# Changing an antibody Fv against a KTSC domain-containing protein

The target is a KTSC domain-containing protein from Chlorobaculum: MIPYKNIHRLSSILAYELGDESIRIEFVSGAVREYTYANVGRDHVEAMKKCATKGKGLGSYVMKNERHFIALREMRAAQKNT

The starting Fv, numbered sequentially along each chain, is: VH: DVQLQESGPSLVKPSQTLSLTCSVTGDSISEGEWSWIRKFPGNRLEYMGFVNFAGDTDYNPSLKSRISITRDTSKNQYYLDLNSVTTEDTATYYCANNDTGYWGQGTLVTVSA VL: DIVLTQSPATLSVTPGNSVSLSCRASQSVGLLLHWYQQKSHESPRLLIKYASIRASGIPSRFSGSGSGTDFTLSINSVETEDFGMYFCQQLNSLPATFGGGTKLEIK

Structure prediction before any mutation:
């Protein structure tokens, strides 16, 4: 994983790893999250990649959008079970 | 099964700090978003804030200067501190995970001289 | 803050009939809306998550619809156990505000 620069020193993000259609994020808490085109959509993944490489805004982006990401995963799970 | 249980004092004097504990079983607070919500007399619900899987917090702006939400992942507990309480803070306090919809039983806290 | 307006405030129904409860948001919340039931002396119980997904263990007579600003909870063939308070909650923006509730009572 690549260390997150954390330019504002306010983020709980330690590091990230960029895939072709994904981003993995490691947090200070020890949590690891993977966001893919399949689970949150291309626009979100690419926006997070931009924040990650800039070293700012990634933590805020995740916190603001995590409820939306969960909603997307829940809706896909419900469709598979119908 | 996920269970949440609030604990703490039922009576707090004005100007003191209200401190509550949420004990979680059946799920790890290292995952998800863990919130405090209160219900006033008259059935009004107010979302107070959360601590999430990353350890980040976000608070209702109406409470921002008085509220602190913390956690201890080794105990699987998270906490509410509400400073400088008044009688308007009398309510039933719930801990909850909003994405799974599990709530605690609630604990009535009365603020009275 | 996003304001959720629930209507009607009170809804009287004879068991066996069907009802619809409204929740309207002051701005779009997409699909990030939950419905809760709260009976006297109990904590809220999640009925519908993300506008339309029934929570585990919830009877099929409960359903949700809508998106954006206009949401409906439908209860087909109301049973006596369904009487109580119903709240909507939006999760789009903090604070994750609640509606004022609809009381469902026996006619």
């Amino acid at each position: 994983m690549i260390p997150y620069k954390n330019i504002h020193r306010l983020s709980s993000i330690l590091a990230y790893e960029l895939g072709d259609e994904s981003i993995r994020i490691e947090f200070v808490s020890g949590a690891v999250r993977e966001y893919t085109y399949a689970n949150v959509g291309r626009d979100h993944v690419e926006a997070m990649k931009k924040c990650a490489t800039k070293g700012k805004g990634l933590g805020s982006y995740v916190m603001k959008n995590e409820r939306h990401f969960i909603a997307l995963r829940e809706m896909r799970a419900a469709q598979k079970n119908t | 099964d996920v269970q949440l249980q609030e604990s703490g004092p039922s009576l707090v004097k004005p100007s003191q700090t209200l401190s509550l504990t949420c004990s979680v079983t059946g799920d790890s607070i290292s995952e998800g978003e863990w919130s405090w919500i209160r219900k006033f007399p008259g059935n009004r619900l107010e979302y107070m804030g959360f601590v999430n899987f990353a350890g980040d917090t976000d608070y209702n702006p109406s409470l921002k200067s008085r509220i602190s939400i913390t956690r201890d992942t080794s105990k699987n507990q998270y906490y509410l501190d509400l400073n400088s309480v008044t009688t308007e803070d009398t309510a039933t306090y719930y801990c909850a995970n909003n994405d799974t919809g599990y709530w605690g039983q609630g604990t009535l806290v009365t603020v009275s001289a | 803050d996003i304001v959720l307006t629930q209507s009607p405030a009170t809804l009287s129904v004879t068991p066996g009939n069907s009802v619809s409860l409204s929740c309207r948001a002051s701005q779009s919340v997409g699909l990030l809306l939950h419905w809760y039931q709260q009976k006297s002396h109990e904590s809220p119980r999640l009925l519908i998550k993300y506008a339309s997904i029934r929570a585990s263990g919830i009877p099929s007579r409960f359903s949700g619809s809508g998106s954006g600003t206009d949401f409906t909870l439908s209860i087909n063939s109301v049973e006596t156990e369904d009487f109580g308070m119903y709240f909507c909650q939006q999760l789009n923006s903090l604070p994750a505000t609640f509606g004022g509730g609809t009381k469902l009572e026996i006619k």

All structures and binding effects described here are predicted by computer, not measured in a laboratory.

## Heavy-chain E33S

Problem: What happens when heavy-chain E33, in CDR-H1, becomes serine?

Solution: The modelled interface holds about level. E33 forms a salt bridge with R67 on a target helix, whereas the short, neutral serine makes no lasting contact. Heavy-chain F53 gains packing against target A31, which may compensate, or the bridge may simply contribute little. The starting design remains the parent.

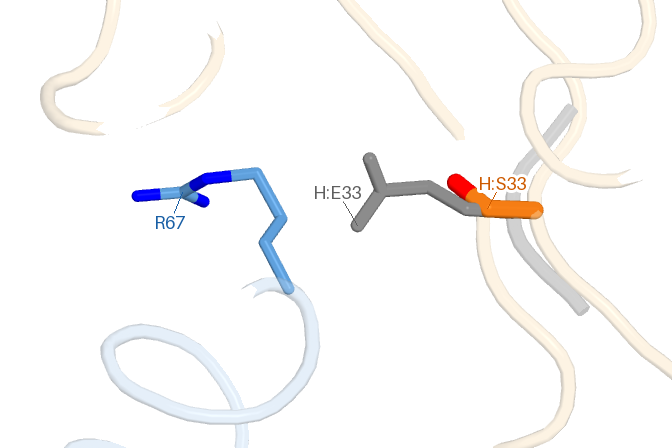
Heavy-chain E33S beside target R67, with the old side chain gray, the new one orange and the target's residues blue. The close-ups each come from a single predicted structure, whose polar contacts are dashed; the description keeps to bonds found in a majority of the models.

## Heavy-chain A54L and light-chain L32N

Problem: How does the Fv respond to heavy-chain A54L in CDR-H2 together with light-chain L32N in CDR-L1?

Solution: The modelled interface deteriorates sharply. In the parent, A54 rests against target F27, and L32 lies along target R67, H68 and A71. The mutant cannot be placed reliably, so its contacts are unknown. Leucine may crowd F27, or polar asparagine may spoil the packing on the helix. Neither change is kept.

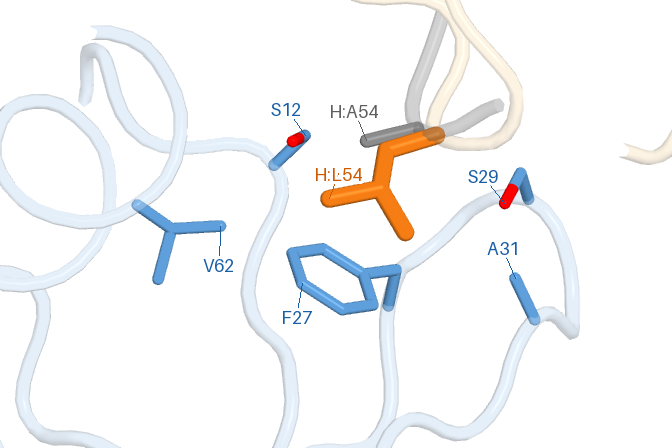
Heavy-chain A54L, laid onto the parent's pose, with target S12, F27, S29, A31 and V62.

## Heavy-chain F53Y

Problem: What does a hydroxyl on heavy-chain F53, in CDR-H2, do?

Solution: It improves the modelled interface. F53 packs against target F27 and R33 on the strands and E66 on a helix, with a backbone hydrogen bond to target S29. Tyrosine retains all this and adds a hydrogen bond to E66, the likely source of the gain. This mutant becomes the parent.

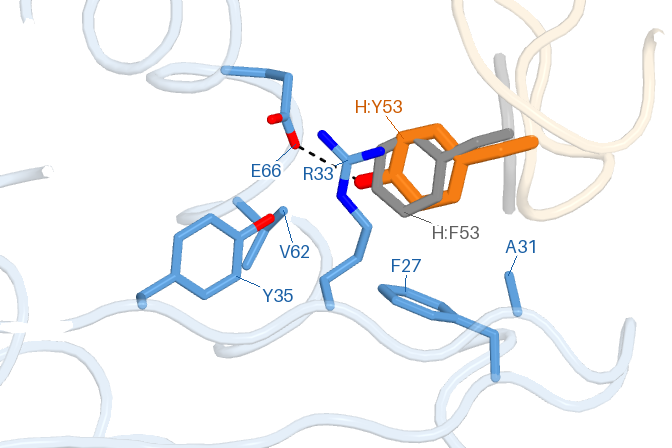
Heavy-chain F53Y among target F27, R33, Y35 and E66.

## Heavy-chain Y53F and D58G

Problem: What follows from pairing heavy-chain Y53F with D58G, both in CDR-H2?

Solution: The modelled interface deteriorates. Phenylalanine keeps the ring's packing but cannot hydrogen-bond to target E66, and neither D58 nor G58 touches the target consistently. Heavy-chain D99 gains contact with target I70, while light-chain L94 loses contact with target R67. Removing the hydroxyl could explain the decline, though glycine may also loosen the loop. The parent stands.

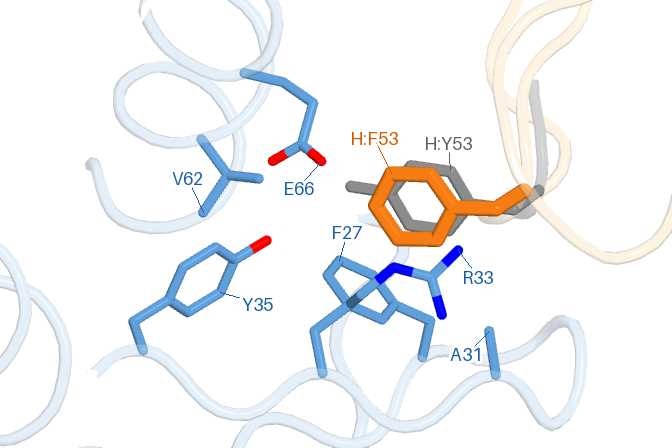
Heavy-chain Y53F near target F27, R33 and E66.

## Light-chain L91T

Problem: How does threonine compare with leucine at light-chain position 91, in CDR-L3?

Solution: With L91T, the modelled interface deteriorates. L91 packs against target R67 and makes a backbone hydrogen bond to it, while T91 only grazes it. The shorter, more polar side chain probably gives arginine's long stem less support. Leucine stays.

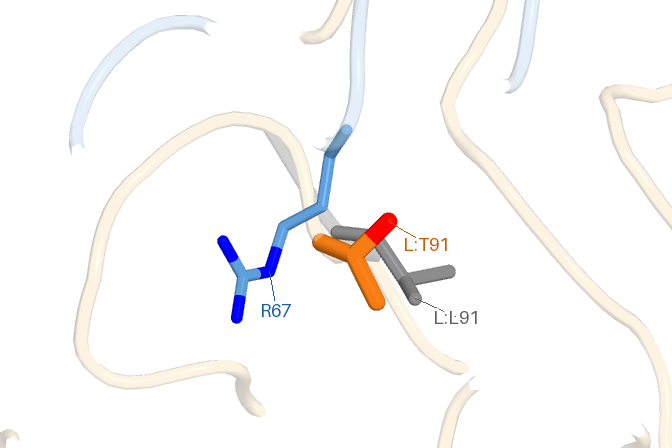
Light-chain L91T beside target R67.

## Heavy-chain Y53F and light-chain I53M

Problem: What if heavy-chain Y53F accompanies light-chain I53M in CDR-L2?

Solution: The pair makes the modelled interface deteriorate. Heavy-chain F53 reaches target A31 but lacks the hydrogen bond to target E66. Light-chain I53 covers target E74, M75 and A78, of which methionine retains only E74. Packing also disappears between heavy-chain D56 and target M63, and between light-chain L32 and target R67. Either change could contribute, and both are dropped.

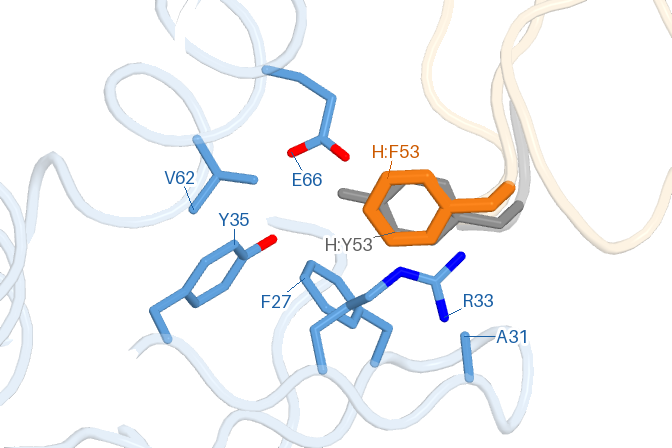
Heavy-chain Y53F with target F27, A31, R33 and E66.

## Light-chain S52A and L91T

Problem: How does light-chain S52A, in CDR-L2, combine with light-chain L91T?

Solution: Here the modelled interface deteriorates. Position 52 makes no persistent target contact as serine or alanine. T91 again gives up leucine's packing and backbone hydrogen bond with target R67. Since L91T alone also does harm, it is the likelier cause. The parent is unchanged.

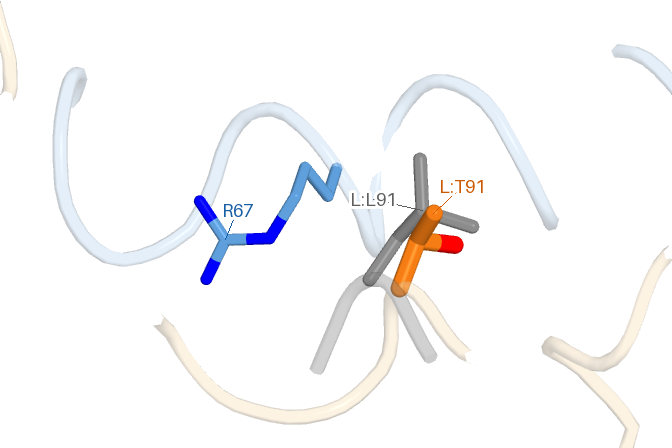
Light-chain L91T and target R67.

## Heavy-chain Y53R

Problem: What is the effect of arginine in place of heavy-chain Y53?

Solution: A large deterioration of the modelled interface follows. Arginine keeps the contacts with target F27, R33 and S29, trades the hydrogen bond to E66 for a salt bridge, and hydrogen-bonds to target Y35. Heavy-chain A54 also gains a backbone hydrogen bond to target S12. However, the new positive charge sits close to target R33, and repulsion plus the loss of the ring probably outweighs these additions. Tyrosine stays.

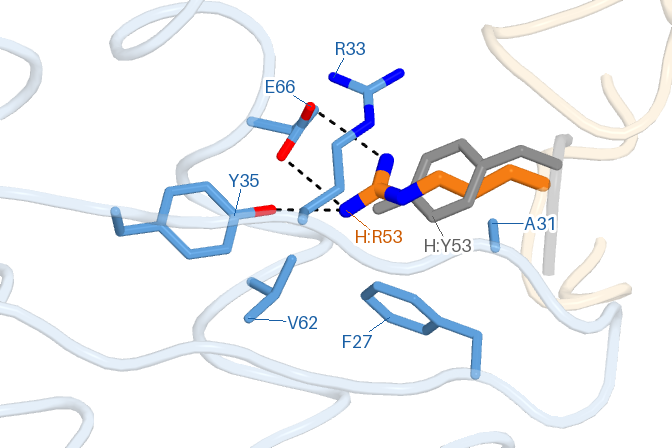
Heavy-chain Y53R among target F27, R33, Y35 and E66.

## Heavy-chain Y53F and light-chain L91T

Problem: What do heavy-chain Y53F and light-chain L91T do together?

Solution: The modelled interface deteriorates greatly. The parent's Y53 hydrogen-bonds to target E66, and its L91 holds the adjacent R67. No dependable pose emerges for the mutant, so any explanation is tentative, but weakening the hold on two neighbouring helix residues may be too much. Both changes are discarded.

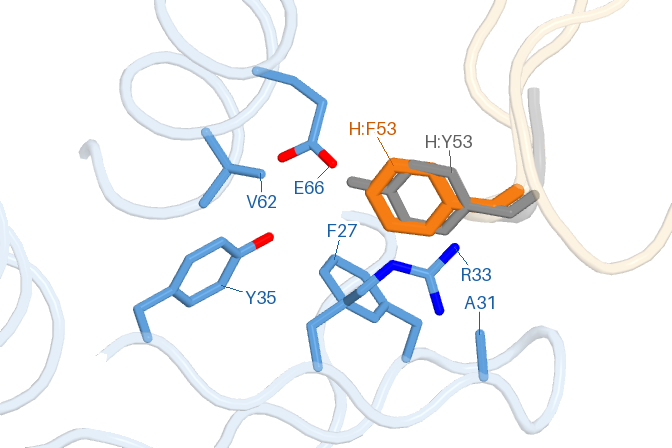
Heavy-chain Y53F with target F27, R33 and E66.

## Heavy-chain Y53F and light-chain P95N

Problem: How does heavy-chain Y53F fare alongside light-chain P95N in CDR-L3?

Solution: The modelled interface improves. F53 loses the hydrogen bond to target E66 and adds packing on target A31. Neither P95 nor N95 touches the target steadily, but nearby contacts shift. Target R67 gains hydrogen bonds from heavy-chain framework Y47 and the backbone of light-chain S93, and light-chain L94 moves its packing from R67 to target M63. Heavy-chain D56 loses contact with M63, as does light-chain Y50 with target I70.

Y53F merely restores the starting residue, which fares worse than tyrosine on its own, so the gain points to P95N. Removing proline's rigid ring probably lets the loop settle around R67. This mutant becomes the parent.

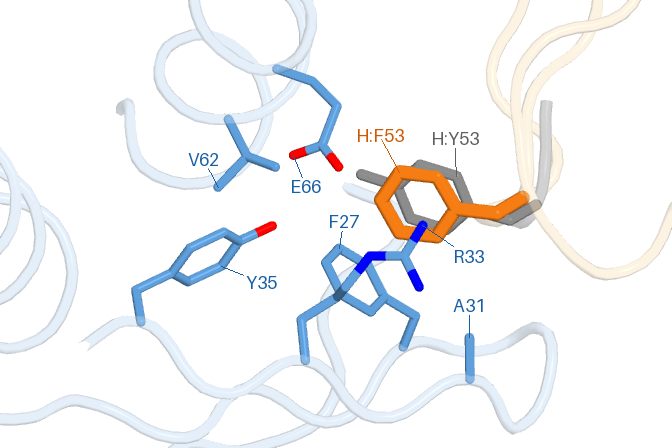
Heavy-chain Y53F among target F27, A31, R33 and E66.

## Light-chain G30E and I53M

Problem: What comes of light-chain G30E, in CDR-L1, with light-chain I53M?

Solution: The modelled interface is essentially unchanged. G30 has no regular target contact, and glutamate only brushes target H68. M53 keeps isoleucine's packing on target E74 and M75 but loses A78. Heavy-chain D56 gains contact with target M63, and light-chain Y50 with M75. These small exchanges may balance out, and neither change is adopted.

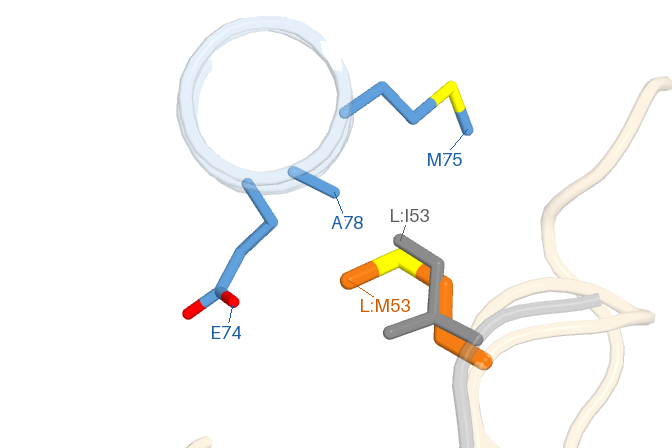
Light-chain I53M beside target E74, M75 and A78.

## Light-chain G30E

Problem: What does light-chain G30E do alone?

Solution: It leaves the modelled interface much as it was. Glutamate extends farther than glycine, yet hardly reaches target H68, suggesting a tolerant position at the interface's edge. The parent keeps glycine.

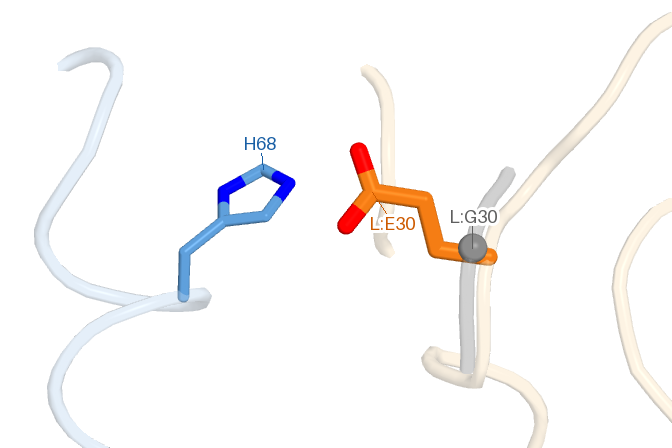
Light-chain G30E near target H68.

## Heavy-chain G55S and D99G

Problem: How do heavy-chain G55S in CDR-H2 and D99G in CDR-H3 affect the complex?

Solution: Little changes in the modelled interface. Glycine and serine at position 55 both skim target S29, and D99G removes only a faint contact with target I70. Neither side chain appears to carry much of the interface, and the parent stands.

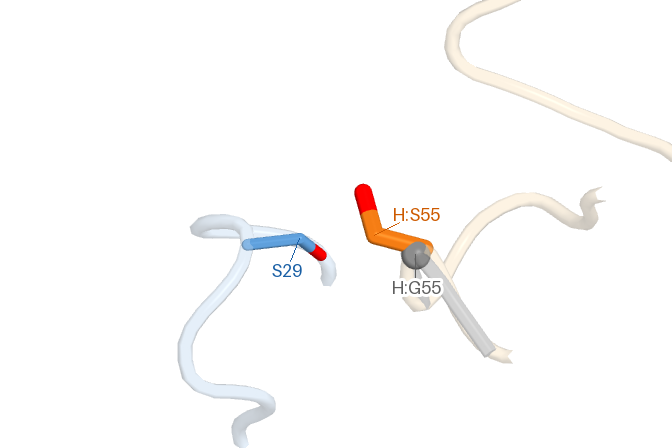
Heavy-chain G55S near target S29.

## Light-chain I53M

Problem: What is the effect of light-chain I53M by itself?

Solution: The modelled interface stays about the same. Methionine packs on target E74 and M75 but misses A78, and light-chain L32 loses its packing on target R67. Either hydrophobic side chain seems adequate against this stretch of helix. Isoleucine is retained.

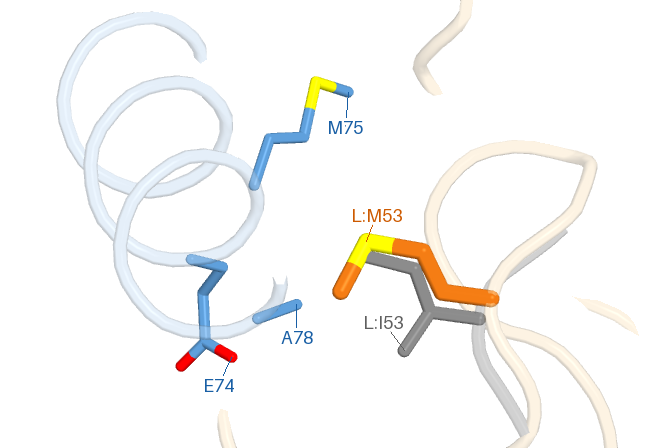
Light-chain I53M with target E74, M75 and A78.

## Heavy-chain I29V

Problem: What happens when heavy-chain I29, in CDR-H1, is shortened to valine?

Solution: The modelled interface neither improves nor deteriorates appreciably. Neither residue makes sustained target contact, and the contact gained between heavy-chain D56 and target M63 brings no evident benefit. The change is not carried forward.

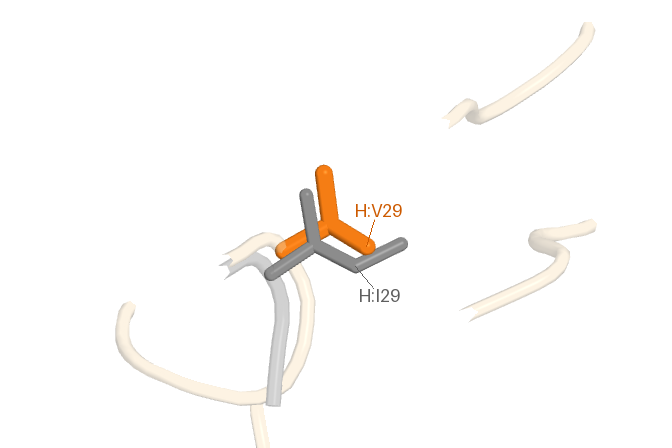
Heavy-chain I29V, with no target residue close enough to be drawn.

## The final design

The best design overall is the mutant from heavy-chain Y53F with light-chain P95N: VH: DVQLQESGPSLVKPSQTLSLTCSVTGDSISEGEWSWIRKFPGNRLEYMGFVNFAGDTDYNPSLKSRISITRDTSKNQYYLDLNSVTTEDTATYYCANNDTGYWGQGTLVTVSA VL: DIVLTQSPATLSVTPGNSVSLSCRASQSVGLLLHWYQQKSHESPRLLIKYASIRASGIPSRFSGSGSGTDFTLSINSVETEDFGMYFCQQLNSLNATFGGGTKLEIK

Because heavy-chain position 53 returns to phenylalanine, it differs from the start only by light-chain P95N. Its modelled interface is greatly improved over the start, and is predicted with moderate confidence.

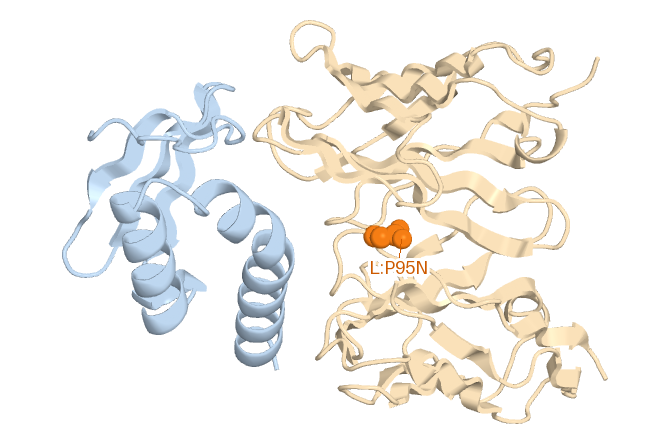
The whole final complex, with the target pale blue, the binder pale orange and the side chain that differs from the start as orange spheres.

## What this target wants from a binder

The predictions favor a close fit around target R67: leucine at light-chain 91, hydrogen bonds from heavy-chain Y47 and the CDR-L3 backbone, and asparagine over proline at light-chain 95. The salt bridge from heavy-chain E33 appears dispensable, at least in the starting design.

They also favor an aromatic ring at heavy-chain 53, against target F27, R33 and E66. Tyrosine does better than phenylalanine when light-chain P95 is present, but is untested with N95. Along target H68 to A78, light-chain L31, L32, Y50 and I53 supply hydrophobic packing, with methionine tolerated at 53. Salt bridges from heavy-chain E31 to target R33 and light-chain K49 to target E74 complete the fit, though their importance is untested.

The predictions argue against arginine at heavy-chain 53, threonine at light-chain 91, and the combination of heavy-chain A54L with light-chain L32N.